Scientist: The target is IgGFc-binding protein-like from Saccoglossus kowalevskii, possibly a single domain of it: MTFEVRQMYDVIIITMYVTEGSASGDPHMTTFDGRRFSWQGVCWYTFFKACTTHPEFEVTAKFEPRVDTEQFKTRTVSFNVTVGNQYAIVNRRNVVTGSIGNKHVDSTVIHIKEDEHLITLMFKSKDTTFTLEWTLSKHLLKTTISGTDYNGKLCGLLGNADGDKRNDFQTPDGIEVSDVTTFGESWKINEIM

The starting minibinder is: RLDEEIEEKLEKERDKLSYEEKQVLDELLNKFDDLFPKANKSLQYAVYAESIELVKTGSKEVVFKKFMDYMKEVEKALKNQ

Predicted complex (target, then binder):
């Protein structure tokens, strides 16, 4: 075993309130609090949502089985963002937006930028900004949070964003579990559509 | 671009691990992050690559002992800078 320890870059931190969580590959997950875990989810799960009395937003993600591997593996292929009554659905490369109900939309609350290799969605709730970056070739969905309004008030696969990765494995009922599969499957959405 | 190439190579190597090996890898990297929360990307990549190889070398207990010895060497190297 050989290695070489190197220091390449200084890290420039302009704000103390930026956190990040992600799902990448087949898939391996990192919560907003930095807890790494892996399991082979299938279909739709709550990625994260506001866990307040009146949830302001929810992000769900779809994992599907890979057909080209000997071991059973899954990967992220789609996600939905809902903010108030507006939504964005990203399925591989396709982006669809809309609103729930037949009401006129006065202003767009989910801002979308589509580049050749990256789709970025951004929304704001209170003084906190959520930025989702989607790289299909890596099956990577990354969320960056700028702001503190939702510290300890999020739930889902990406944990609660309270700075303590040990308590991120909480089920929808708020029960802390230690088993990765039990945690992951507790957030499954049995969506018919 | 260099970071993207390194990350892609690491993901391909991780993909070859069994489910149990991936779980151990997650535990090693969680421990690394606790020990060195300010590690730069070069160190993160080096530890990631070495940890992938370590998980292949034996039982979880054996792997963790080797990993903790490795973390001691990382600590010594960082103090000498």
């Amino acid at each position: 075993m050989t290695f070489e320890v190197r220091q390449m870059y200084d890290v420039i931190i302009i704000t103390m309130y930026v956190t990040e969580g992600s799902a990448s590959g087949d898939p391996h997950m990192t919560t907003f609090d930095g807890r790494r875990f892996s399991w082979q989810g299938v279909c739709w799960y709550t990625f994260f949502k506001a866990c307040t009395t009146h949830p302001e937003f929810e992000v769900t993600a779809k994992f599907e089985p890979r057909v080209d591997t000997e071991q059973f593996k899954t990967r992220t292929v789609s996600f939905n963002v809902t903010v108030g009554n507006q939504y964005a659905i990203v399925n591989r490369r396709n982006v669809v937006t809309g609103s729930i109900g037949n009401k006129h939309v006065d202003s767009t609350v989910i801002h979308i930028k589509e580049d050749e290799h990256l789709i970025t969605l951004m929304f704001k709730s209170k003084d906190t900004t959520f930025t989702l970056e989607w790289t299909l070739s890596k099956h990577l969905l990354k969320t960056t949070i700028s702001g503190t309004d939702y510290n300890g008030k999020l739930c889902g696969l990406l944990g609660n964003a309270d700075g303590d990765k040990r308590n991120d494995f909480q089920t929808p009922d708020g029960i802390e579990v230690s088993d990765v599969t039990t945690f992951g499957e507790s957030w499954k959405i049995n969506e018919i559509m | 671009r260099l970071d993207e190439e390194i990350e892609e190579k690491l993901e391909k190597e991780r993909d070859k691990l069994s489910y149990e090996e991936k779980q151990v890898l997650d535990e090693l990297l969680n421990k690394f992050d606790d020990l060195f929360p300010k590690a730069n990307k070069s160190l993160q990549y080096a530890v990631y690559a070495e940890s992938i190889e370590l998980v292949k070398t034996g039982s979880k207990e054996v792997v963790f002992k080797k990993f903790m010895d490795y973390m001691k060497e990382v600590e010594k190297a960082l103090k000498n800078q």

All structures and binding effects here are computed predictions, not experimental measurements.

Binder Y48 grazes target H28 and R36, while binder V74 has no stable contact. If I introduce Y48L and V74I, does predicted binding go down?

Colleague: No, it holds roughly steady. L48 makes no lasting contact, and I74 only brushes target M8. The binder shifts, gaining a backbone hydrogen bond to target K73 while its R14 loses links to target D26 and S38. Gains and losses may cancel, and we keep the starting sequence as the working design.

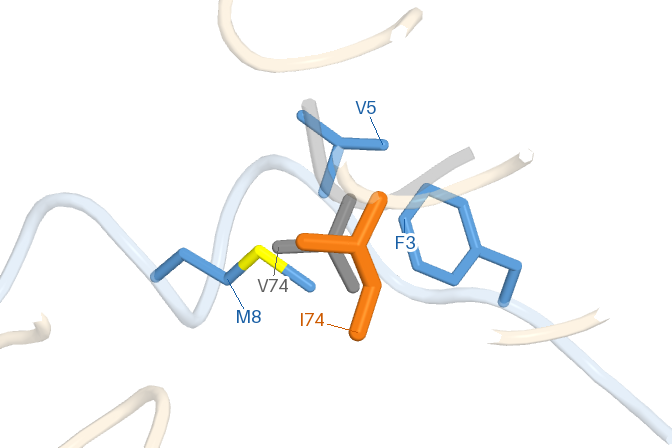
Binder V74I near target F3, V5 and M8, with the old side chain gray, the new one orange and target residues blue. Here and below, any dashes link polar atoms that lie close in one sampled model; the discussion ignores those that don't recur across predictions.

Scientist: Binder E50, in helix 3, has no steady partner on the target. Does E50R weaken or strengthen the association?

Colleague: It is predicted to do neither. The pose moves, but R50 finds no partner either, which probably explains why reversing the charge matters so little. E50 stays.

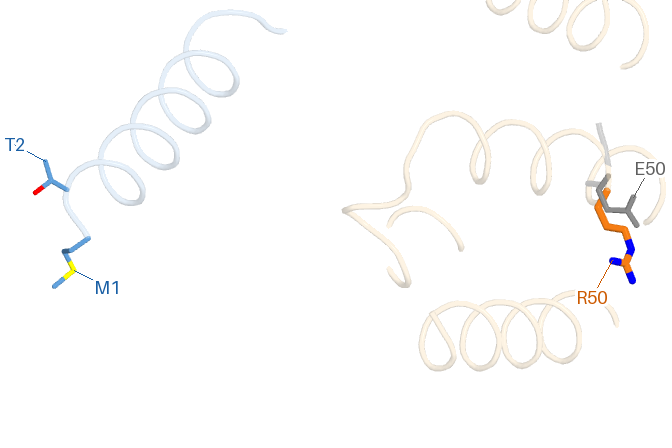
Binder E50R with target M1 and T2.

Scientist: Binder Y19, in helix 2, lightly touches target S38, W39 and T181. Good or bad for binding: Y19N?

Colleague: Very good, by prediction, and it enters the working design. The binder repositions, with N19 resting against target Q40 and Q71 and hydrogen bonding to Q71 and the backbone of F72. Binder Q23 also bonds to the backbone of target S38. A small amide seems to suit this polar loop better than a bulky ring.

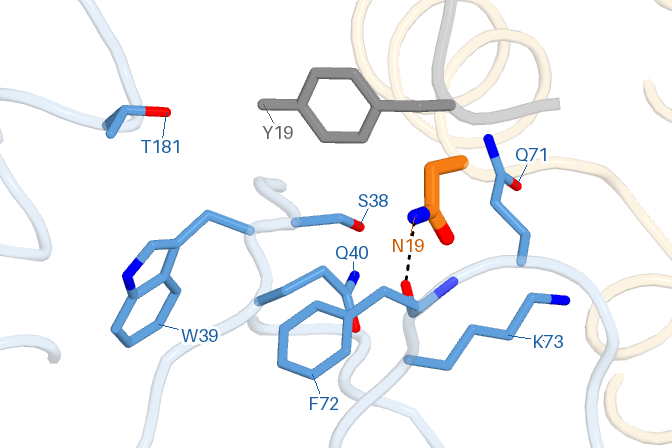
Binder Y19N with target S38, W39, Q40, Q71 and F72.

Scientist: Binder R14 forms a salt bridge with target D26 and hydrogen bonds to target H28 and S38. Binder Q23 bonds to that serine's backbone. The binder's own D26 lies against target R36 and F37 and bonds to both the side chain and backbone of S38. Predict the effect of R14F, Q23T and D26S on complex formation.

Colleague: It is predicted to be strongly disfavoured, so we keep none of them. F14 only leans on target H28, S26 only on target R36, and T23 loses contact. All three give up hydrogen bonds to target S38, a plausible cause, though the blame can't be divided.

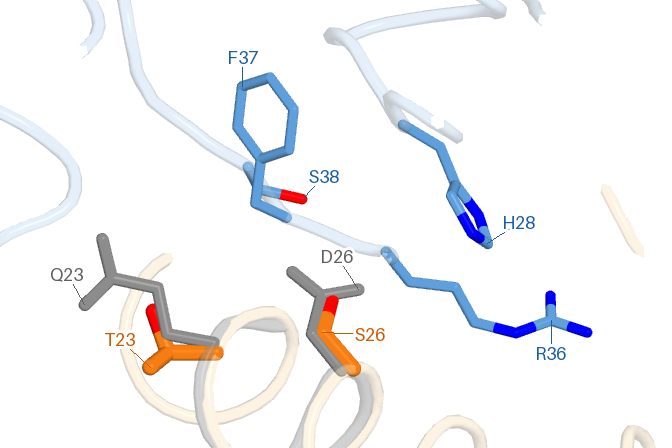
Binder D26S and Q23T with target H28, R36, F37 and S38.

Scientist: Binder E20 hydrogen bonds to target Q71, and binder D26 holds target R36 through S38. Is E20L with D26T neutral for binding?

Colleague: No, it is predicted to be highly detrimental, and we drop it. No reliable bound arrangement emerges, so new contacts can't be read. Leucine's side chain can't hydrogen bond, and threonine lacks aspartate's carboxylate; either could matter.

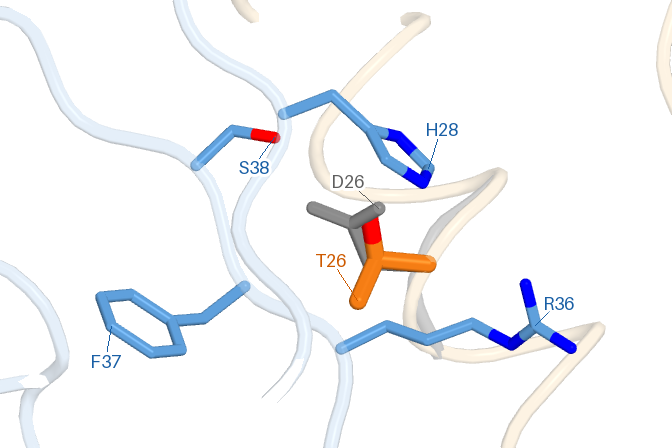
Binder D26T overlaid on the working design's pose, with target H28, R36, F37 and S38.

Scientist: Binder E11 skims target S24 and H28. Binder D15 sits near target D26 and makes a backbone hydrogen bond with target K73, while binder L29 rests on target R36. What is the predicted binding consequence of E11G, D15Y and L29E?

Colleague: Decline. It is steep, with no trustworthy pose, and the working design stands. Glycine may loosen helix 1, tyrosine may crowd the target, or glutamate may spoil the packing at 29. This mutant can't separate those possibilities.

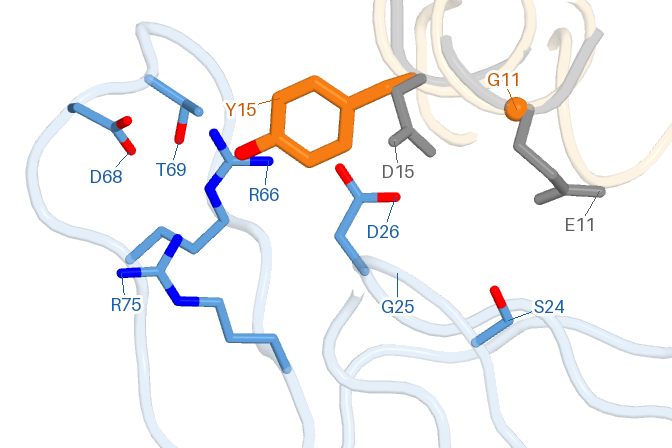
Binder D15Y and E11G overlaid on the working design's pose, with target S24, G25, D26 and R66.

Scientist: Binder K22 pairs with target D26 but also lies near the positive target K73. Binder K16 and E73 have no stable contacts. If I introduce K16Q, K22E and E73K, does binding fall?

Colleague: No, it is predicted to rise, and all three carry forward. E22 hydrogen bonds to target H28, and binder N19 gains a bond to target K73, although three hydrogen bonds elsewhere disappear. The other two new residues stay off the target. Relieving repulsion between the lysines is a reasonable guess, but K22E isn't tested alone.

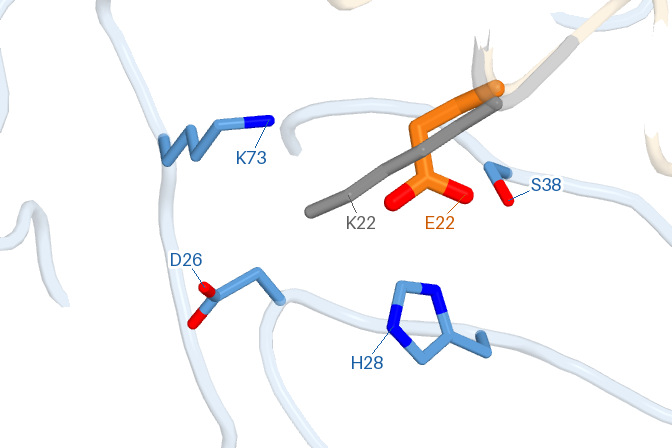
Binder K22E with target D26, H28, S38 and K73.

Scientist: Binder D15 still sits near the like-charged target D26. Does D15S weaken or strengthen the association?

Colleague: It strengthens it in the prediction, so we adopt it. S15 only grazes target D26, R66 and K73. Binder E22 now forms a salt bridge with target K73, and binder R14 regains target S38, though binder N19 loses a bond to target Q71. The benefit probably comes from separating two negative charges and letting the neighbours settle.

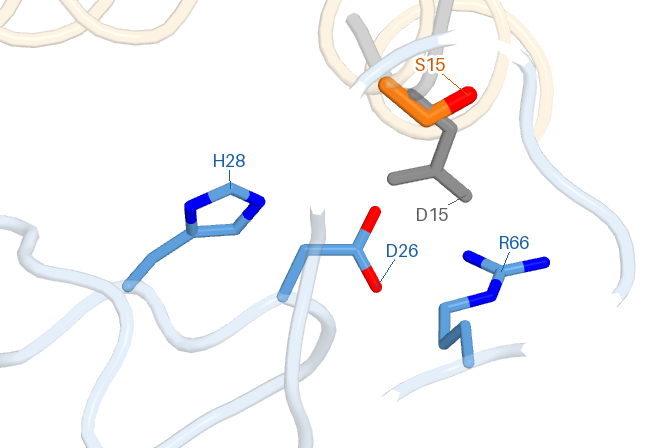
Binder D15S with target D26, H28 and R66.

Scientist: Binder N30 lies against target R36, hydrogen bonds to its backbone, and has a backbone bond with target K165. Is N30S good or bad for binding?

Colleague: Bad, according to the prediction, so N30 stays. Serine bonds to target K165 but lets go of R36, and binder R14 loses target S38. Serine is probably too short to reach the strand's backbone as asparagine does.

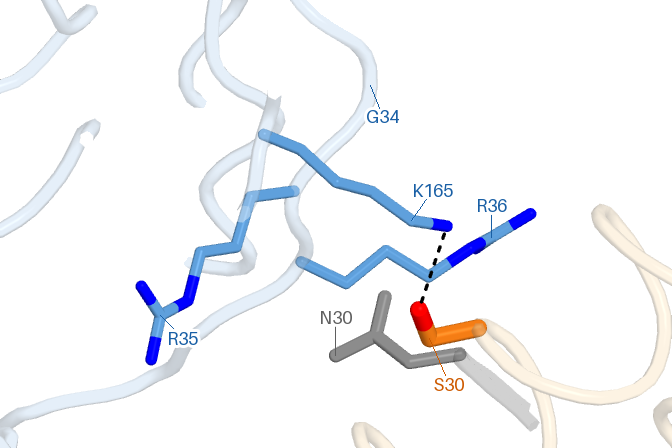
Binder N30S with target G34, R35, R36 and K165.

Scientist: Binder S15 has only glancing contact with target D26, R66 and K73. What do you predict for complex formation with S15A?

Colleague: It should be essentially unaffected, and we retain serine. Alanine brushes the same residues plus target T69 and Q71, while binder Q23 settles against target V180. The hydroxyl looks dispensable; being small and uncharged seems to be enough.

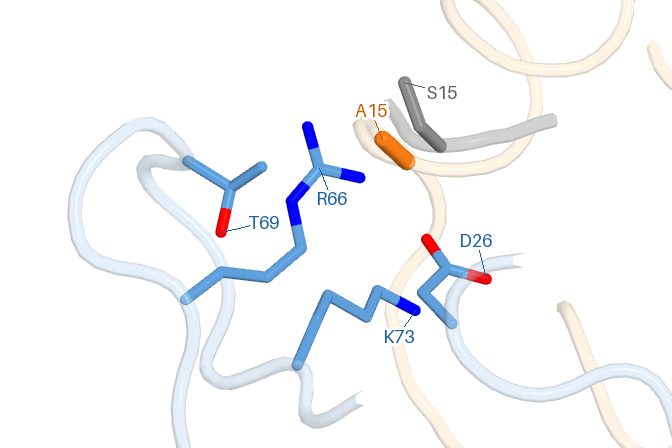
Binder S15A with target D26, R66, T69 and K73.

Scientist: Binder R14 lies against target H28 and hydrogen bonds to it and to target S38. Is R14F by itself a neutral change?

Colleague: No, it is predicted to be detrimental, and arginine stays. The ring still meets target H28 but can't replace either hydrogen bond. Binder E11 also loses its bond to that histidine, and a new one from binder Y48 to target R36 apparently doesn't compensate. Packing alone seems insufficient here.

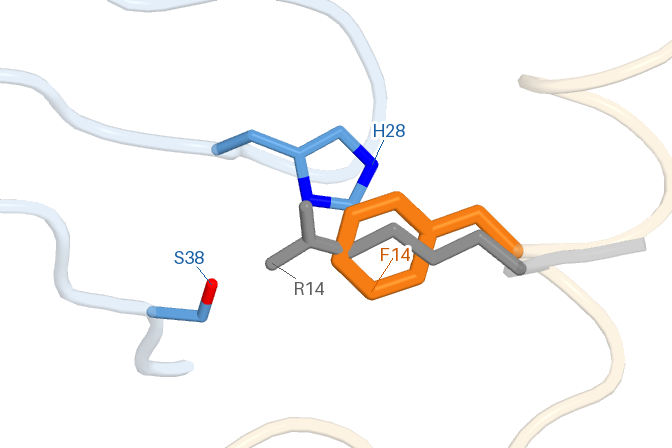
Binder R14F with target H28 and S38.

Scientist: Binder S18, in the loop between the first two helices, just reaches target Q71 and K73. Give me a verdict on the predicted effect of S18D on binding.

Colleague: None. Aspartate merely brushes target Q71 and forms no salt bridge with target K73, so its charge seems to go unused. We stay with serine.

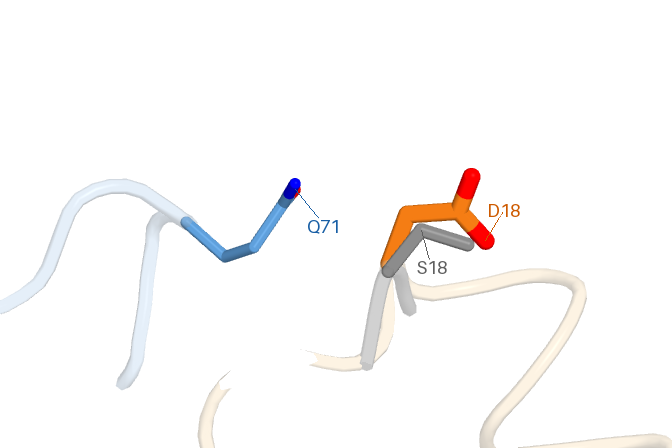
Binder S18D with target Q71.

Scientist: Binder E11 now hydrogen bonds to target H28, close to the negative target D26. If I introduce E11N, does binding drop?

Colleague: No, the prediction stays about level, and we keep E11. Asparagine hardly touches target H28, while binder Q23 comes to rest on target V180. Losing a hydrogen bond may be offset by losing a repulsion.

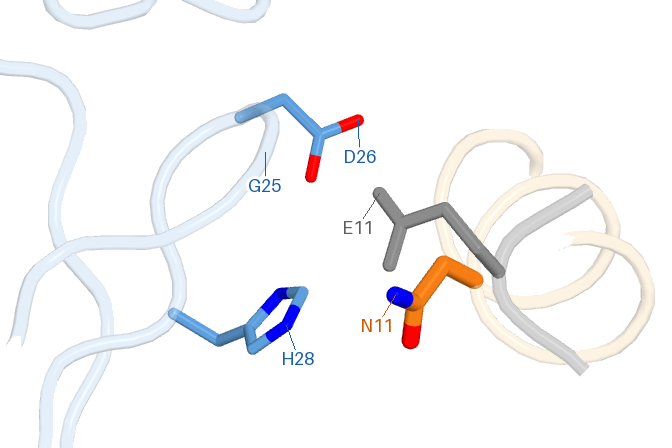
Binder E11N with target G25, D26 and H28.

Scientist: Binder E11 and E22 both bond to target H28, and E22 also touches target S38 and pairs with target K73. Binder L29 sits on target R36. Do E11T, E22Y and L29A together weaken or strengthen the association?

Colleague: They are predicted to weaken it greatly, so the working design is unchanged. T11 loses contact, A29 still touches target R36, and binder R14 loses target S38. Y22 bonds to target D26 and H28, but the salt bridge to target K73 is gone. That loss and the smaller side chain at 29 are both suspects.

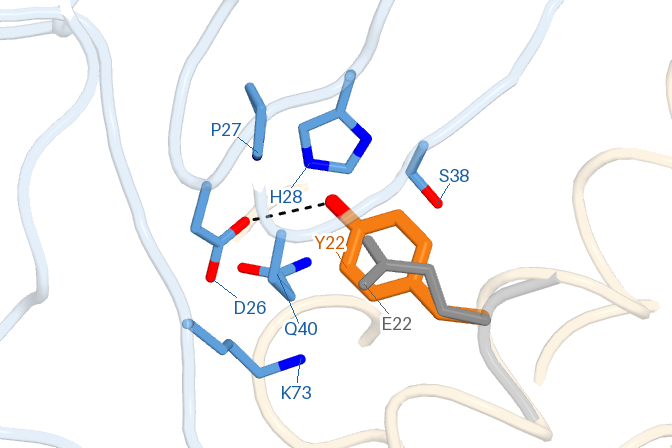
Binder E22Y with target D26, H28, S38 and K73.

Scientist: Binder L17, in the loop, makes a backbone hydrogen bond with target K73, and binder D26 still holds target R36 through S38. Are L17P and D26L good or bad for binding?

Colleague: Very bad, as modelled, and we discard them. No dependable pose is found. Proline could distort the loop, and leucine can't reproduce aspartate's hydrogen bonds to target S38. Either could be responsible.

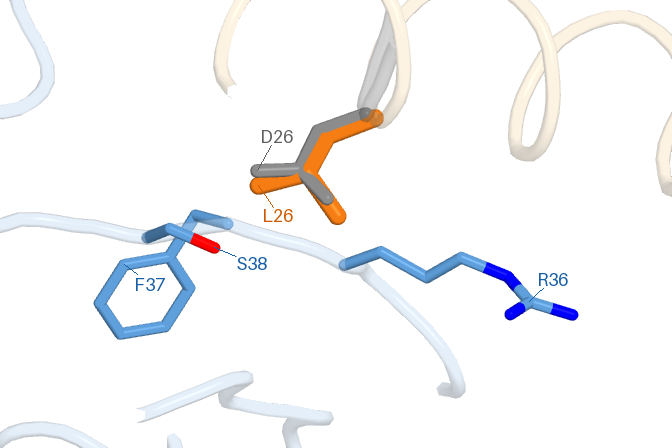
Binder D26L overlaid on the working design's pose, with target R36, F37 and S38.

Scientist: Binder Q16 grazes target Q71, while binder E22 engages target H28, S38 and K73. Predict how Q16K with E22D affects complex formation.

Colleague: It is predicted to be favoured, and both go into the working design. The restored K16 still only grazes target Q71, and D22 keeps just the salt bridge to target K73. Binder Q23 regains the backbone of target S38, while binder E11 loses its bond to target H28. The shorter acid may let helix 2 sit better, but the contacts don't clearly explain the gain, and neither mutation is isolated.

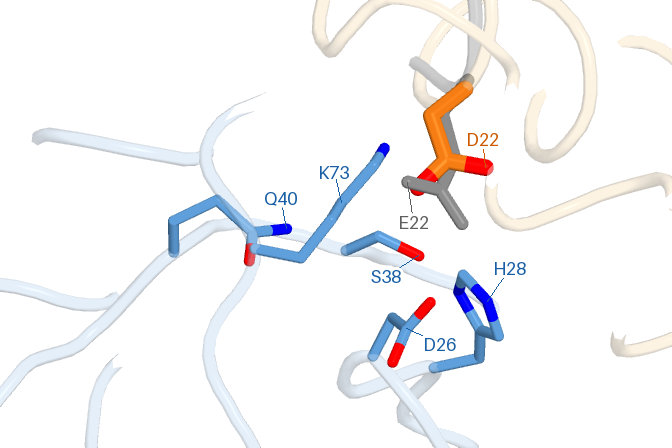
Binder E22D with target D26, H28, S38 and K73.

Scientist: Binder S18 still skims target Q71 and K73. Is S18E neutral for binding?

Colleague: Yes, it is predicted to be about neutral, so serine remains. Glutamate only brushes the same pair, and binder Q23 loses its bond to target S38. Like aspartate, it seems too peripheral here to exploit the target's lysine.

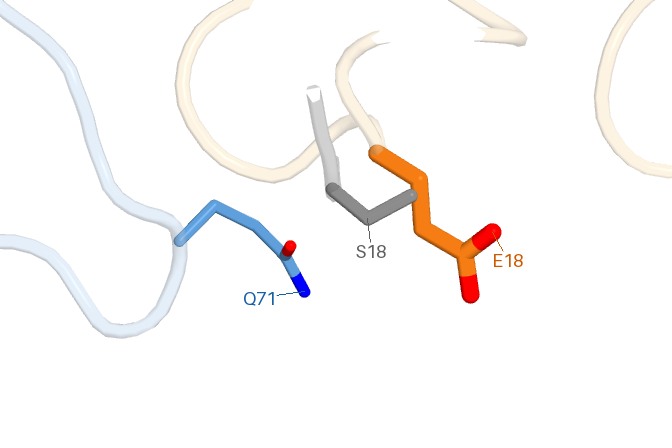
Binder S18E with target Q71.

Scientist: Which design comes out best overall?

Colleague: The one carrying D15S, Y19N, K22D and E73K. It has a confidently modelled interface and is predicted to bind far better than the start: RLDEEIEEKLEKERSKLSNEEDQVLDELLNKFDDLFPKANKSLQYAVYAESIELVKTGSKEVVFKKFMDYMKKVEKALKNQ

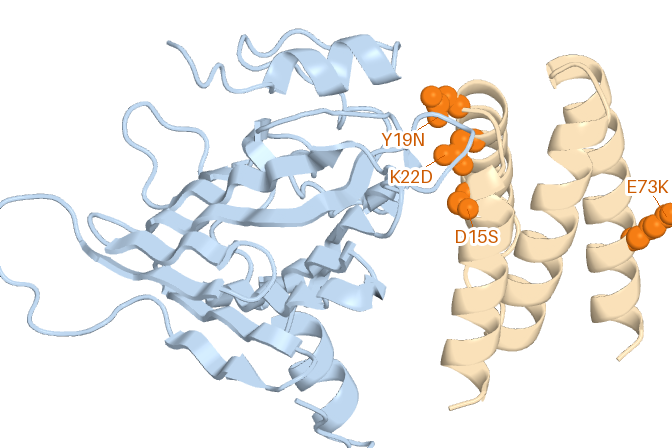
The whole final complex, with the target pale blue, the binder pale orange and side chains that differ from the start as orange spheres.

Scientist: What does this target want from a binder?

Colleague: The predictions favour a largely polar face on helix 2. Binder D26 and N30 hydrogen bond along target R36 through S38, supported by binder Q23 and the hydrophobic L29. Binder D33 and D34 pair with target R36 and K165, though neither is varied. The target loop from Q71 to K73 suits a small amide at binder position 19 and probably an acid at 22. In helix 1, the predictions favour arginine at 14 to bond with target H28, and a small, uncharged residue at 15. Binder positions 11, 18 and 50 tolerate the single mutations tried.

They argue against an acid at binder position 15, phenylalanine at 14, tyrosine at 19 and shortening N30 to serine. Replacing binder D26 or L29 also looks risky: every such mutant is predicted to bind far worse, although each carries other mutations too.